# Design review: a minibinder for coiled-coil-helix-coiled-coil-helix domain-containing protein 7

Target sequence, from Sauria: MTLHRGVIFKVPPQTNIFMPRKLQRLRDHDINPCLVEADASSKCMDKNNYNRDACTLYFLKYKSCKKFWNGIVMQRRKDGIKPDMPTAEEREKILASIGRIPY

Starting binder sequence, 82 residues: MTKEEAIELAKILIVKLQLMDGNESEAEDIAEIQRQAERVVDFVGNPDFRREFEEVKKLPLKPRKDALGYLLAKIAHFLQAQ

This is the structural model for those sequences.
Amino acid sequence: MTLHRGVIFKVPPQTNIFMPRKLQRLRDHDINPCLVEADASSKCMDKNNYNRDACTLYFLKYKSCKKFWNGIVMQRRKDGIKPDMPTAEEREKILASIGRIPY
Amino acid sequence: MTKEEAIELAKILIVKLQLMDGNESEAEDIAEIQRQAERVVDFVGNPDFRREFEEVKKLPLKPRKDALGYLLAKIAHFLQAQ
Repeated sequence: MTLHRGVIFKVPPQTNIFMPRKLQRLRDHDINPCLVEADASSKCMDKNNYNRDACTLYFLKYKSCKKFWNGIVMQRRKDGIKPDMPTAEEREKILASIGRIPY
Repeated sequence: MTKEEAIELAKILIVKLQLMDGNESEAEDIAEIQRQAERVVDFVGNPDFRREFEEVKKLPLKPRKDALGYLLAKIAHFLQAQ
């Protein structure tokens, strides 16, 4: 059954018995701030029969997202702020303060 | 593992690999993906894919990430054609 409705921004649901827990944690919304971008990349690959060249812009957007939030984590570590990765609520406030998606 | 499950696992791993840079900070995640890729190679039982997988394991981390993705795409297409 389809698990990719717009409200659920998950990597395709491979949480069945052969998916190890380490790979499952990469989909955790509270840990991975770039799940929307990851889901978009997955959808592009599905649509394009896994032709990676057709989806390069999606991969770059995901990587830009990761770079931005890693920068935030690095600064928070320097400042002694916990948790290092902002919560989902804190991330919304940060993006709102910038006024645009920086990735 | 069924054929459909092997195809789905390969597809998941391909996308995860594409979203990585191949940096040393990702080494543990790539190693886990490599272990899961071996399960797909074992399932398909094709000696050419096994041979290629053994060569891929010898590569440095960054080219290994890319080569794993290419191998998994070949296997997924092979299984879909069965």

The site has two parts. On one side, target Ala38, Ser42, Met45, Tyr50, Phe59 and Tyr62 form a largely nonpolar surface for the binder's first helix, bordered by the positive charges of Arg52 and Lys63. On the other, the target stretch from Phe18 to Leu26 runs from a loop into a helix and faces the binder's first two helices.

All structures and outcomes here are model predictions, and experiments might show something different. Every swap is in the binder, and each candidate is built on and compared with the running best, initially the starting design.

## The first helix and its surroundings

With methionine in place of Leu19, the candidate scores below the starting design. Binder Leu19 sits against target Ala38, Phe59 and Tyr62, while the variant cannot be placed reliably. Both side chains are nonpolar, so the difference may be shape: branched leucine could fit here better than a longer, more flexible chain.

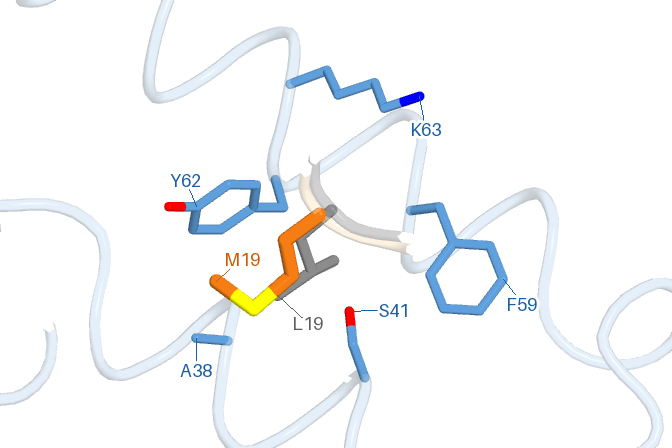
Methionine (orange) in place of Leu19 (gray), overlaid on the earlier pose, with target residues including Ala38, Phe59 and Tyr62 in blue. Throughout, dashed lines are the polar contacts of just the one model drawn; the description keeps to bonds found in a majority of the models.

Serine in place of Lys11, together with glutamine in place of Met20, gives a large predicted loss. Binder Lys11 lies against target Tyr50, and the backbone of binder Met20 hydrogen-bonds to target Lys63. The new pose is uncertain. Serine may be too short to cover the tyrosine ring, but the two swaps cannot be separated here.

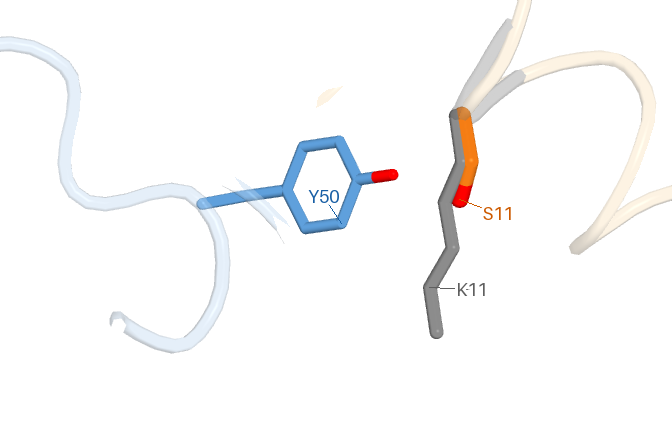
Serine in place of Lys11, overlaid on the earlier pose beside target Tyr50.

A candidate with tyrosine in place of Lys11 and asparagine in place of Glu32 is far less likely to bind, by the model. The original residues touch target Tyr50 and Pro20, respectively. Two tyrosines could stack in principle, but no dependable pose supports that, and either swap may be responsible.

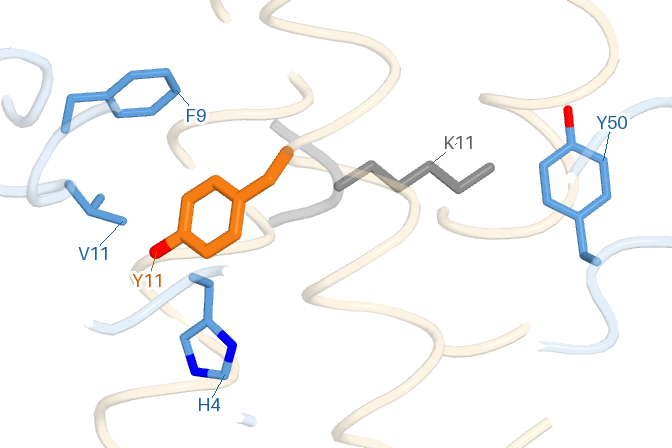
Tyrosine in place of Lys11, with target His4, Phe9, Val11 and Tyr50.

Threonine in place of Ile12 comes with isoleucine in place of Val15, and predicted affinity falls. Binder Ile12 rests on target Met19, and binder Val15 on target Ser42 and Met45. One swap makes a nonpolar contact more polar, and the other adds bulk. Either could disturb the fit, though the pose is too uncertain to tell.

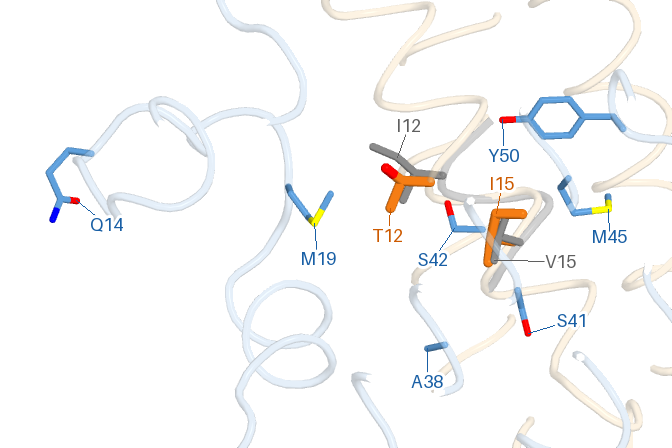
Threonine in place of Ile12 and isoleucine in place of Val15, with target residues including Met19, Ser42 and Met45.

## The third helix

Lysine in place of Glu55 leaves the score about level. Neither residue keeps a contact with the target, which may be why the charge reversal is tolerated. The pose does shift, and binder Leu9 loses its packing against target Phe18 at no evident net cost. The swap is not kept.

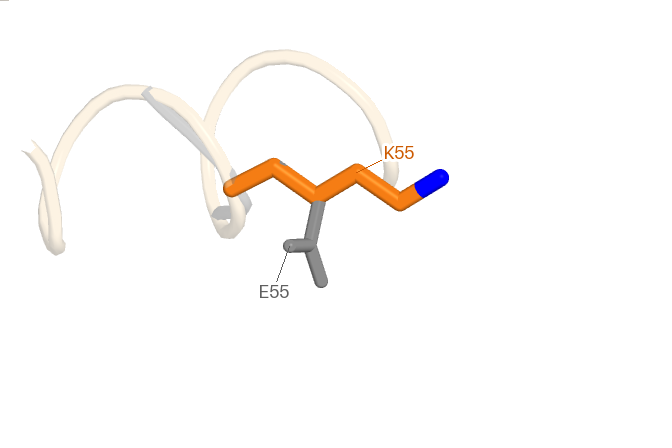
Lysine in place of Glu55, with the old binder overlaid on the new pose and no target residue close enough to draw.

## The first helix against the nonpolar surface

Combining methionine in place of Leu19 with valine in place of Arg39 is inferior by the score. The leucine's contacts with target Ala38, Phe59 and Tyr62 are again at stake, whereas binder Arg39 only grazes target Phe18. No reliable pose emerges. Methionine alone gives a similar loss, so the valine offers no apparent rescue.

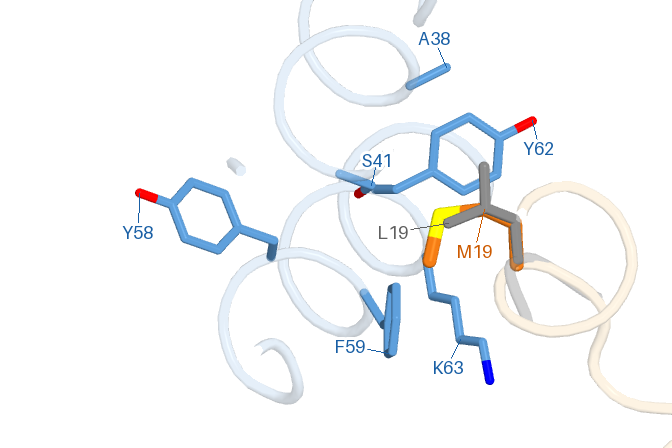
Methionine in place of Leu19, overlaid on the earlier pose near target Ala38, Phe59 and Tyr62.

With alanine in place of Val15 and valine in place of Arg39, predicted affinity falls sharply. Alanine has less surface than binder Val15 to offer target Ser42 and Met45, and the model cannot settle the complex. Lost packing is a plausible cause, given how lightly binder Arg39 meets the target, but neither swap is tested alone.

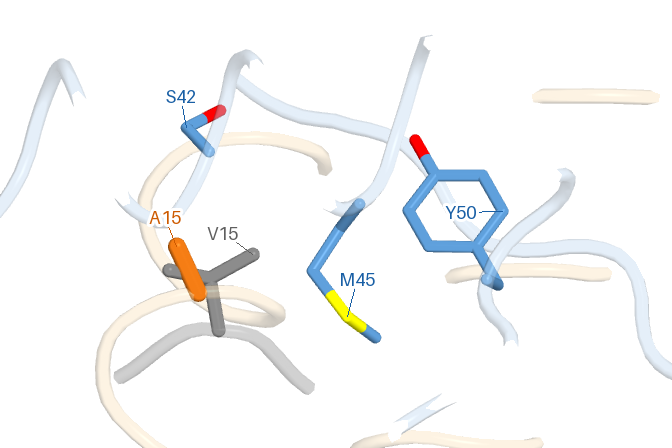
Alanine in place of Val15, with target Ser42, Met45 and Tyr50.

Isoleucine in place of Lys11 scores far below the running best. The lysine's contact with target Tyr50 gives way to an unreliable pose. This single swap shows that nonpolar character is not enough here. Lysine's long, unbranched chain may lie along the ring in a way that isoleucine cannot, and its charge may also matter.

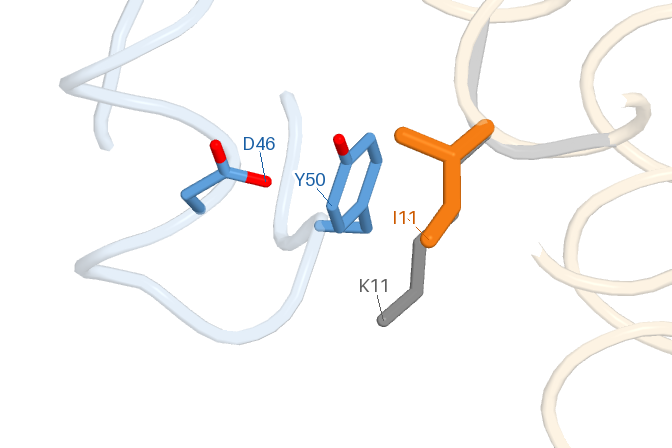
Isoleucine in place of Lys11, overlaid on the earlier pose with target Asp46 and Tyr50.

Arginine in place of Lys11 is a predicted loss. Its position relative to target Tyr50 is uncertain. Keeping length and positive charge may explain why it costs less than isoleucine, while its broad, flat tip may fit less well than lysine's small amine. The starting design remains the running best.

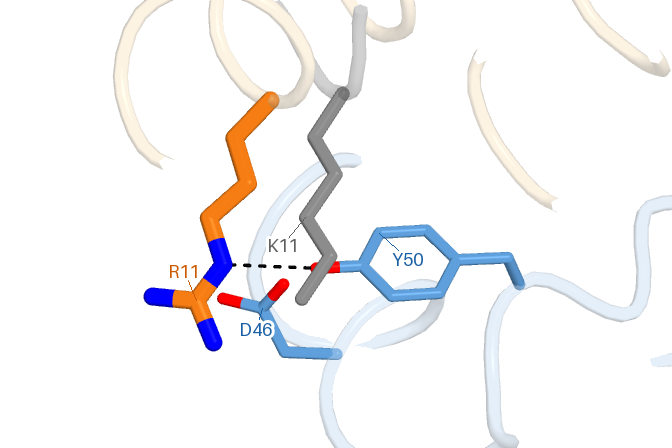
Arginine in place of Lys11, with target Asp46 and Tyr50.

## Target Met45, Arg52 and Phe59

Phenylalanine in place of Gln18 produces a large predicted gain. Binder Gln18 hydrogen-bonds to target Arg52 and lies against both Arg52 and Phe59. The ring gives up that bond, keeps both packing partners and also reaches target Met45. Covering this patch with an aromatic face appears to be worth more than the polar bond, even though binder Lys65 now sits near the like charge of target Arg52. This candidate becomes the running best.

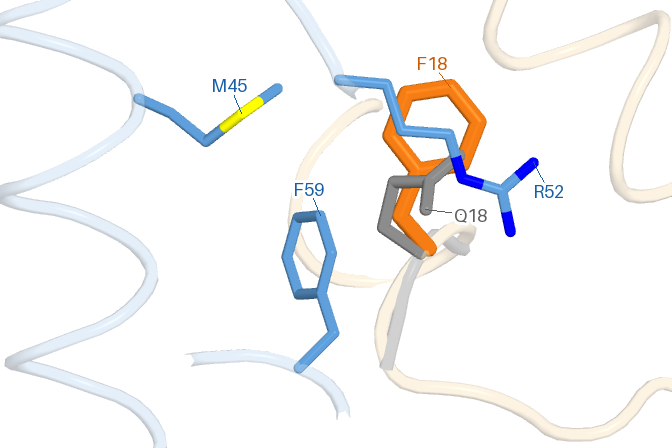
Phenylalanine in place of Gln18, with target Met45, Arg52 and Phe59.

## The flank around target Lys22 and Leu23

Tyrosine in place of Met20 and phenylalanine in place of Ile33 make no clear difference to predicted affinity. At binder position 33, the ring adds target Leu26 to the existing contact with Leu23. The tyrosine only brushes target Leu26 and Lys63, much as methionine brushes Lys63. Elsewhere, binder Tyr70 loses its hydrogen bond to target Arg52, so small effects may cancel. Neither swap is kept.

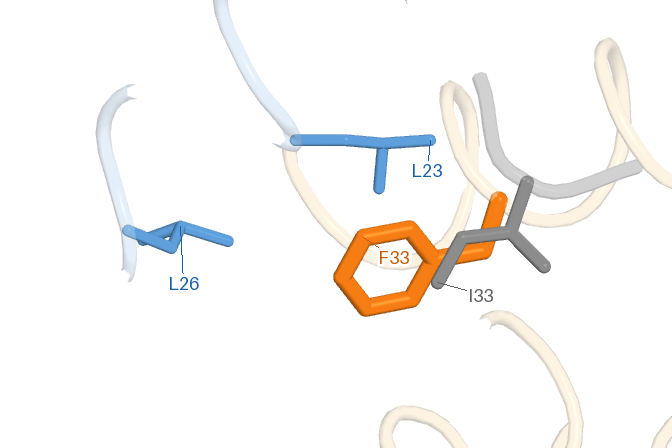
Phenylalanine in place of Ile33, with target Leu23 and Leu26.

The candidate with asparagine in place of Glu8 and lysine in place of Glu28 scores about even with the running best. Binder position 8 has no lasting target contact in either form. Binder Glu28 forms a salt bridge with target Lys22, which disappears with the swap, suggesting that this pair contributes little. The running best is unchanged.

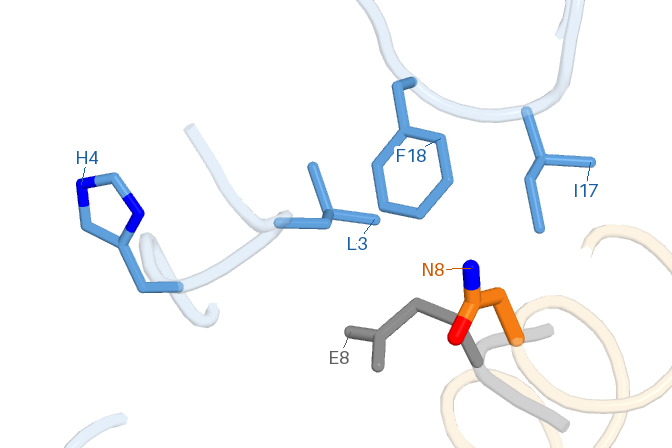
Asparagine in place of Glu8, with target Leu3, His4, Ile17 and Phe18.

## The patch beside target Phe59

With tyrosine in place of the binder's Phe18, the design is less likely to bind, by the model. The ring still meets target Met45, Arg52 and Phe59, but the pose shifts and binder Lys65 is no longer close to target Arg52. These contacts do not explain the loss. One possibility is that the added hydroxyl is awkward to accommodate.

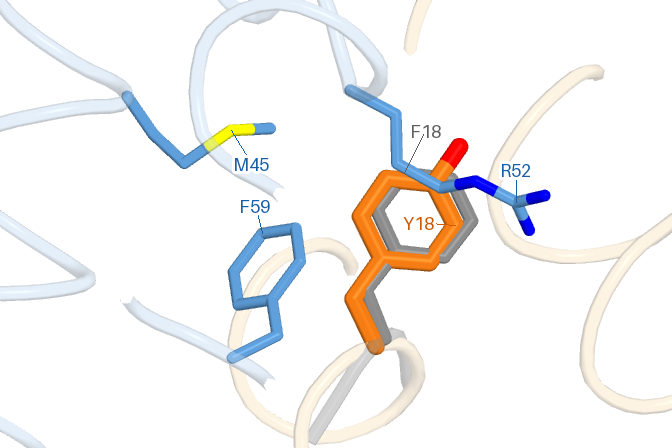
Tyrosine in place of binder Phe18, with target Met45, Arg52 and Phe59.

Glutamine in place of the binder's Phe18, paired with leucine in place of Gln36, is far inferior by the score. Glutamine regains its hydrogen bond to target Arg52 but packs only against Phe59. At binder position 36, leucine loses the contact with target Pro20. Undoing the earlier aromatic gain probably accounts for much of the drop, though the leucine may add to it.

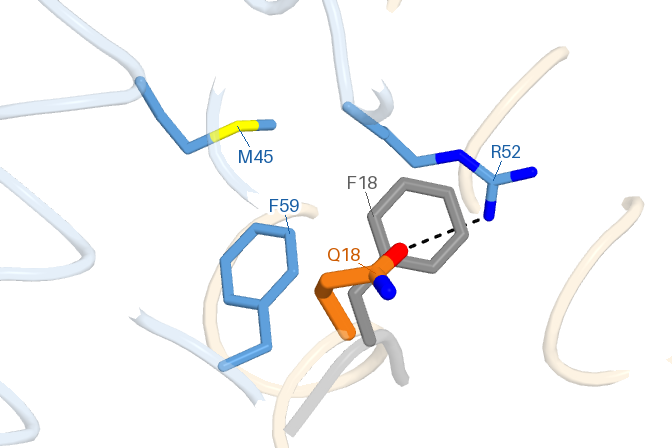
Glutamine in place of binder Phe18, with target Met45, Arg52 and Phe59.

## From target Leu23 across to Arg52

Valine in place of Ile33 leaves predicted affinity essentially unchanged. The shorter side chain no longer holds its contact with target Leu23. Together with the level result for the candidate carrying phenylalanine here, this suggests that binder position 33 bears little of the load. Isoleucine stays.

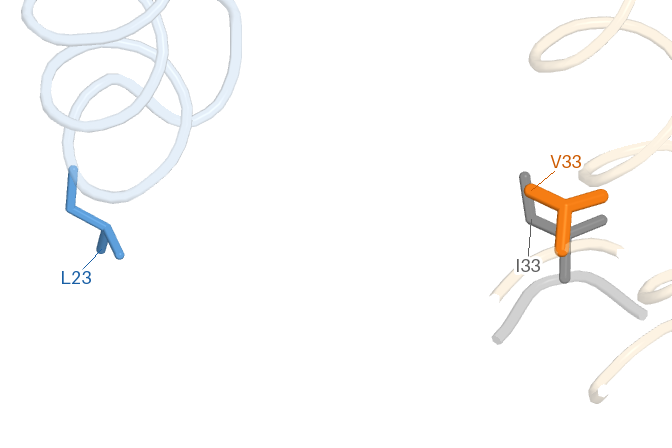
Valine in place of Ile33, with target Leu23.

Valine in place of Leu9 plus leucine in place of Asp66 brings a large predicted loss. In the running best, binder Leu9 only skims target Phe18 and Met19, while binder Asp66, on the fourth helix, forms a salt bridge with target Arg52. Removing that negative charge is the more obvious suspect, but the swaps are not separated and the new pose is unreliable.

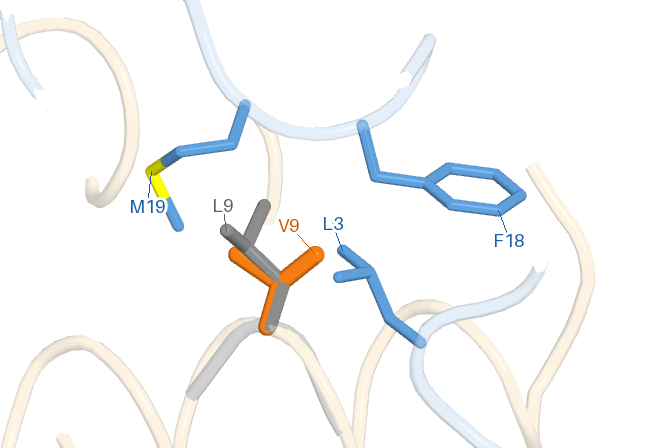
Valine in place of Leu9, overlaid on the earlier pose with target Leu3, Phe18 and Met19.

With glutamine in place of Lys16 and glutamate in place of Tyr70, predicted affinity rises. Binder position 16 trades a contact with target Met19 for one with Leu26. Binder Tyr70 packs against and hydrogen-bonds to target Arg52, which the glutamate hardly reaches. Both swaps make the binder more negative, which may suit a site bordered by lysines and arginines, but neither can take the credit alone. Both enter the running best.

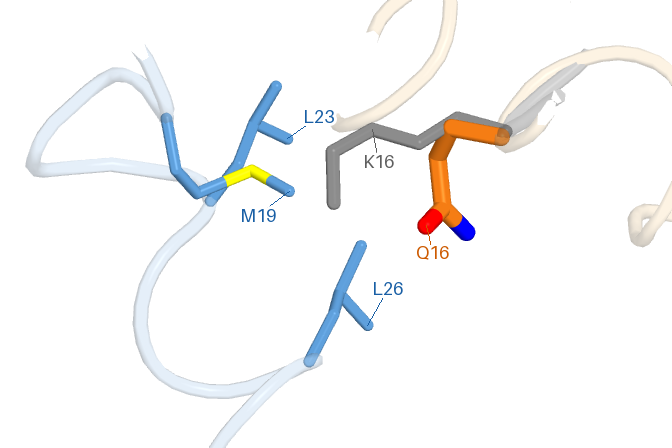
Glutamine in place of Lys16, with target Met19, Leu23 and Leu26.

Tryptophan in place of the binder's Phe18 scores about the same as the running best. The larger ring keeps target Arg52 and Phe59 but loses Met45, and binder Gln16 comes away from target Leu26. Its extra surface may offset those losses. Phenylalanine is retained.

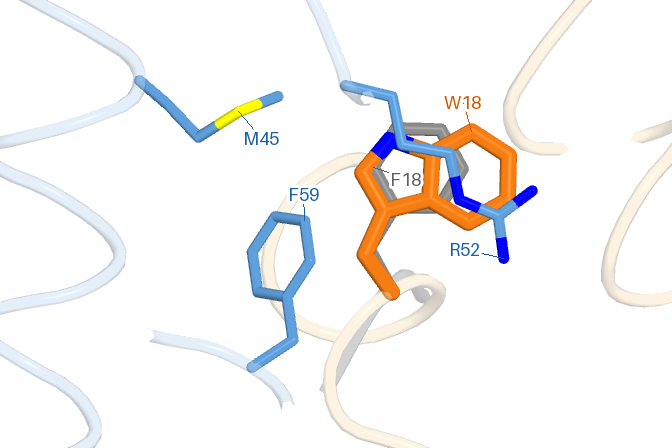
Tryptophan in place of binder Phe18, with target Met45, Arg52 and Phe59.

## The whole interface

The best design overall: MTKEEAIELAKILIVQLFLMDGNESEAEDIAEIQRQAERVVDFVGNPDFRREFEEVKKLPLKPRKDALGELLAKIAHFLQAQ

It carries phenylalanine in place of Gln18, glutamine in place of Lys16 and glutamate in place of Tyr70. It scores far above the starting design, and its interface is modelled with confidence.

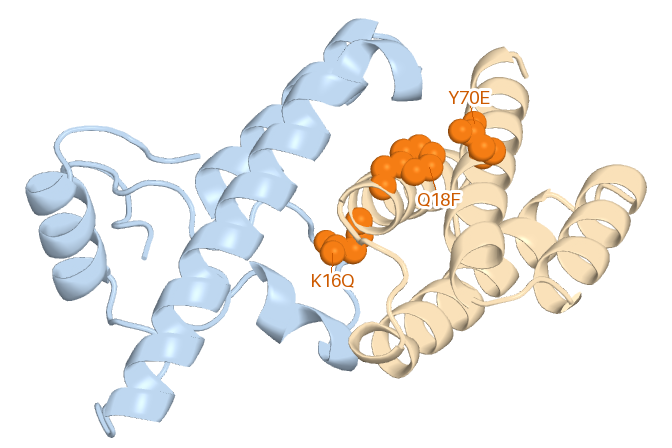
The final complex, with the target pale blue, the binder pale orange and the side chains that differ from the start as orange spheres.

The predictions favor an interface carried by the binder's first helix. Binder position 18 needs an aromatic ring facing target Met45, Arg52 and Phe59: phenylalanine and tryptophan do about equally well, tyrosine less well and glutamine far less well. Lysine is preferred to arginine or isoleucine at position 11, against target Tyr50, and leucine to methionine at position 19, against target Ala38, Phe59 and Tyr62.

On the weaker evidence of paired swaps, the model favors keeping the binder's nonpolar Ile12 and Val15, its Asp66 opposite target Arg52, and its Gln16 and Glu70 together. Binder positions 8, 28, 33 and 55 appear tolerant. The changes to avoid are those that shorten binder Lys11, resize Val15, add polarity at position 18 or remove the negative charge at position 66.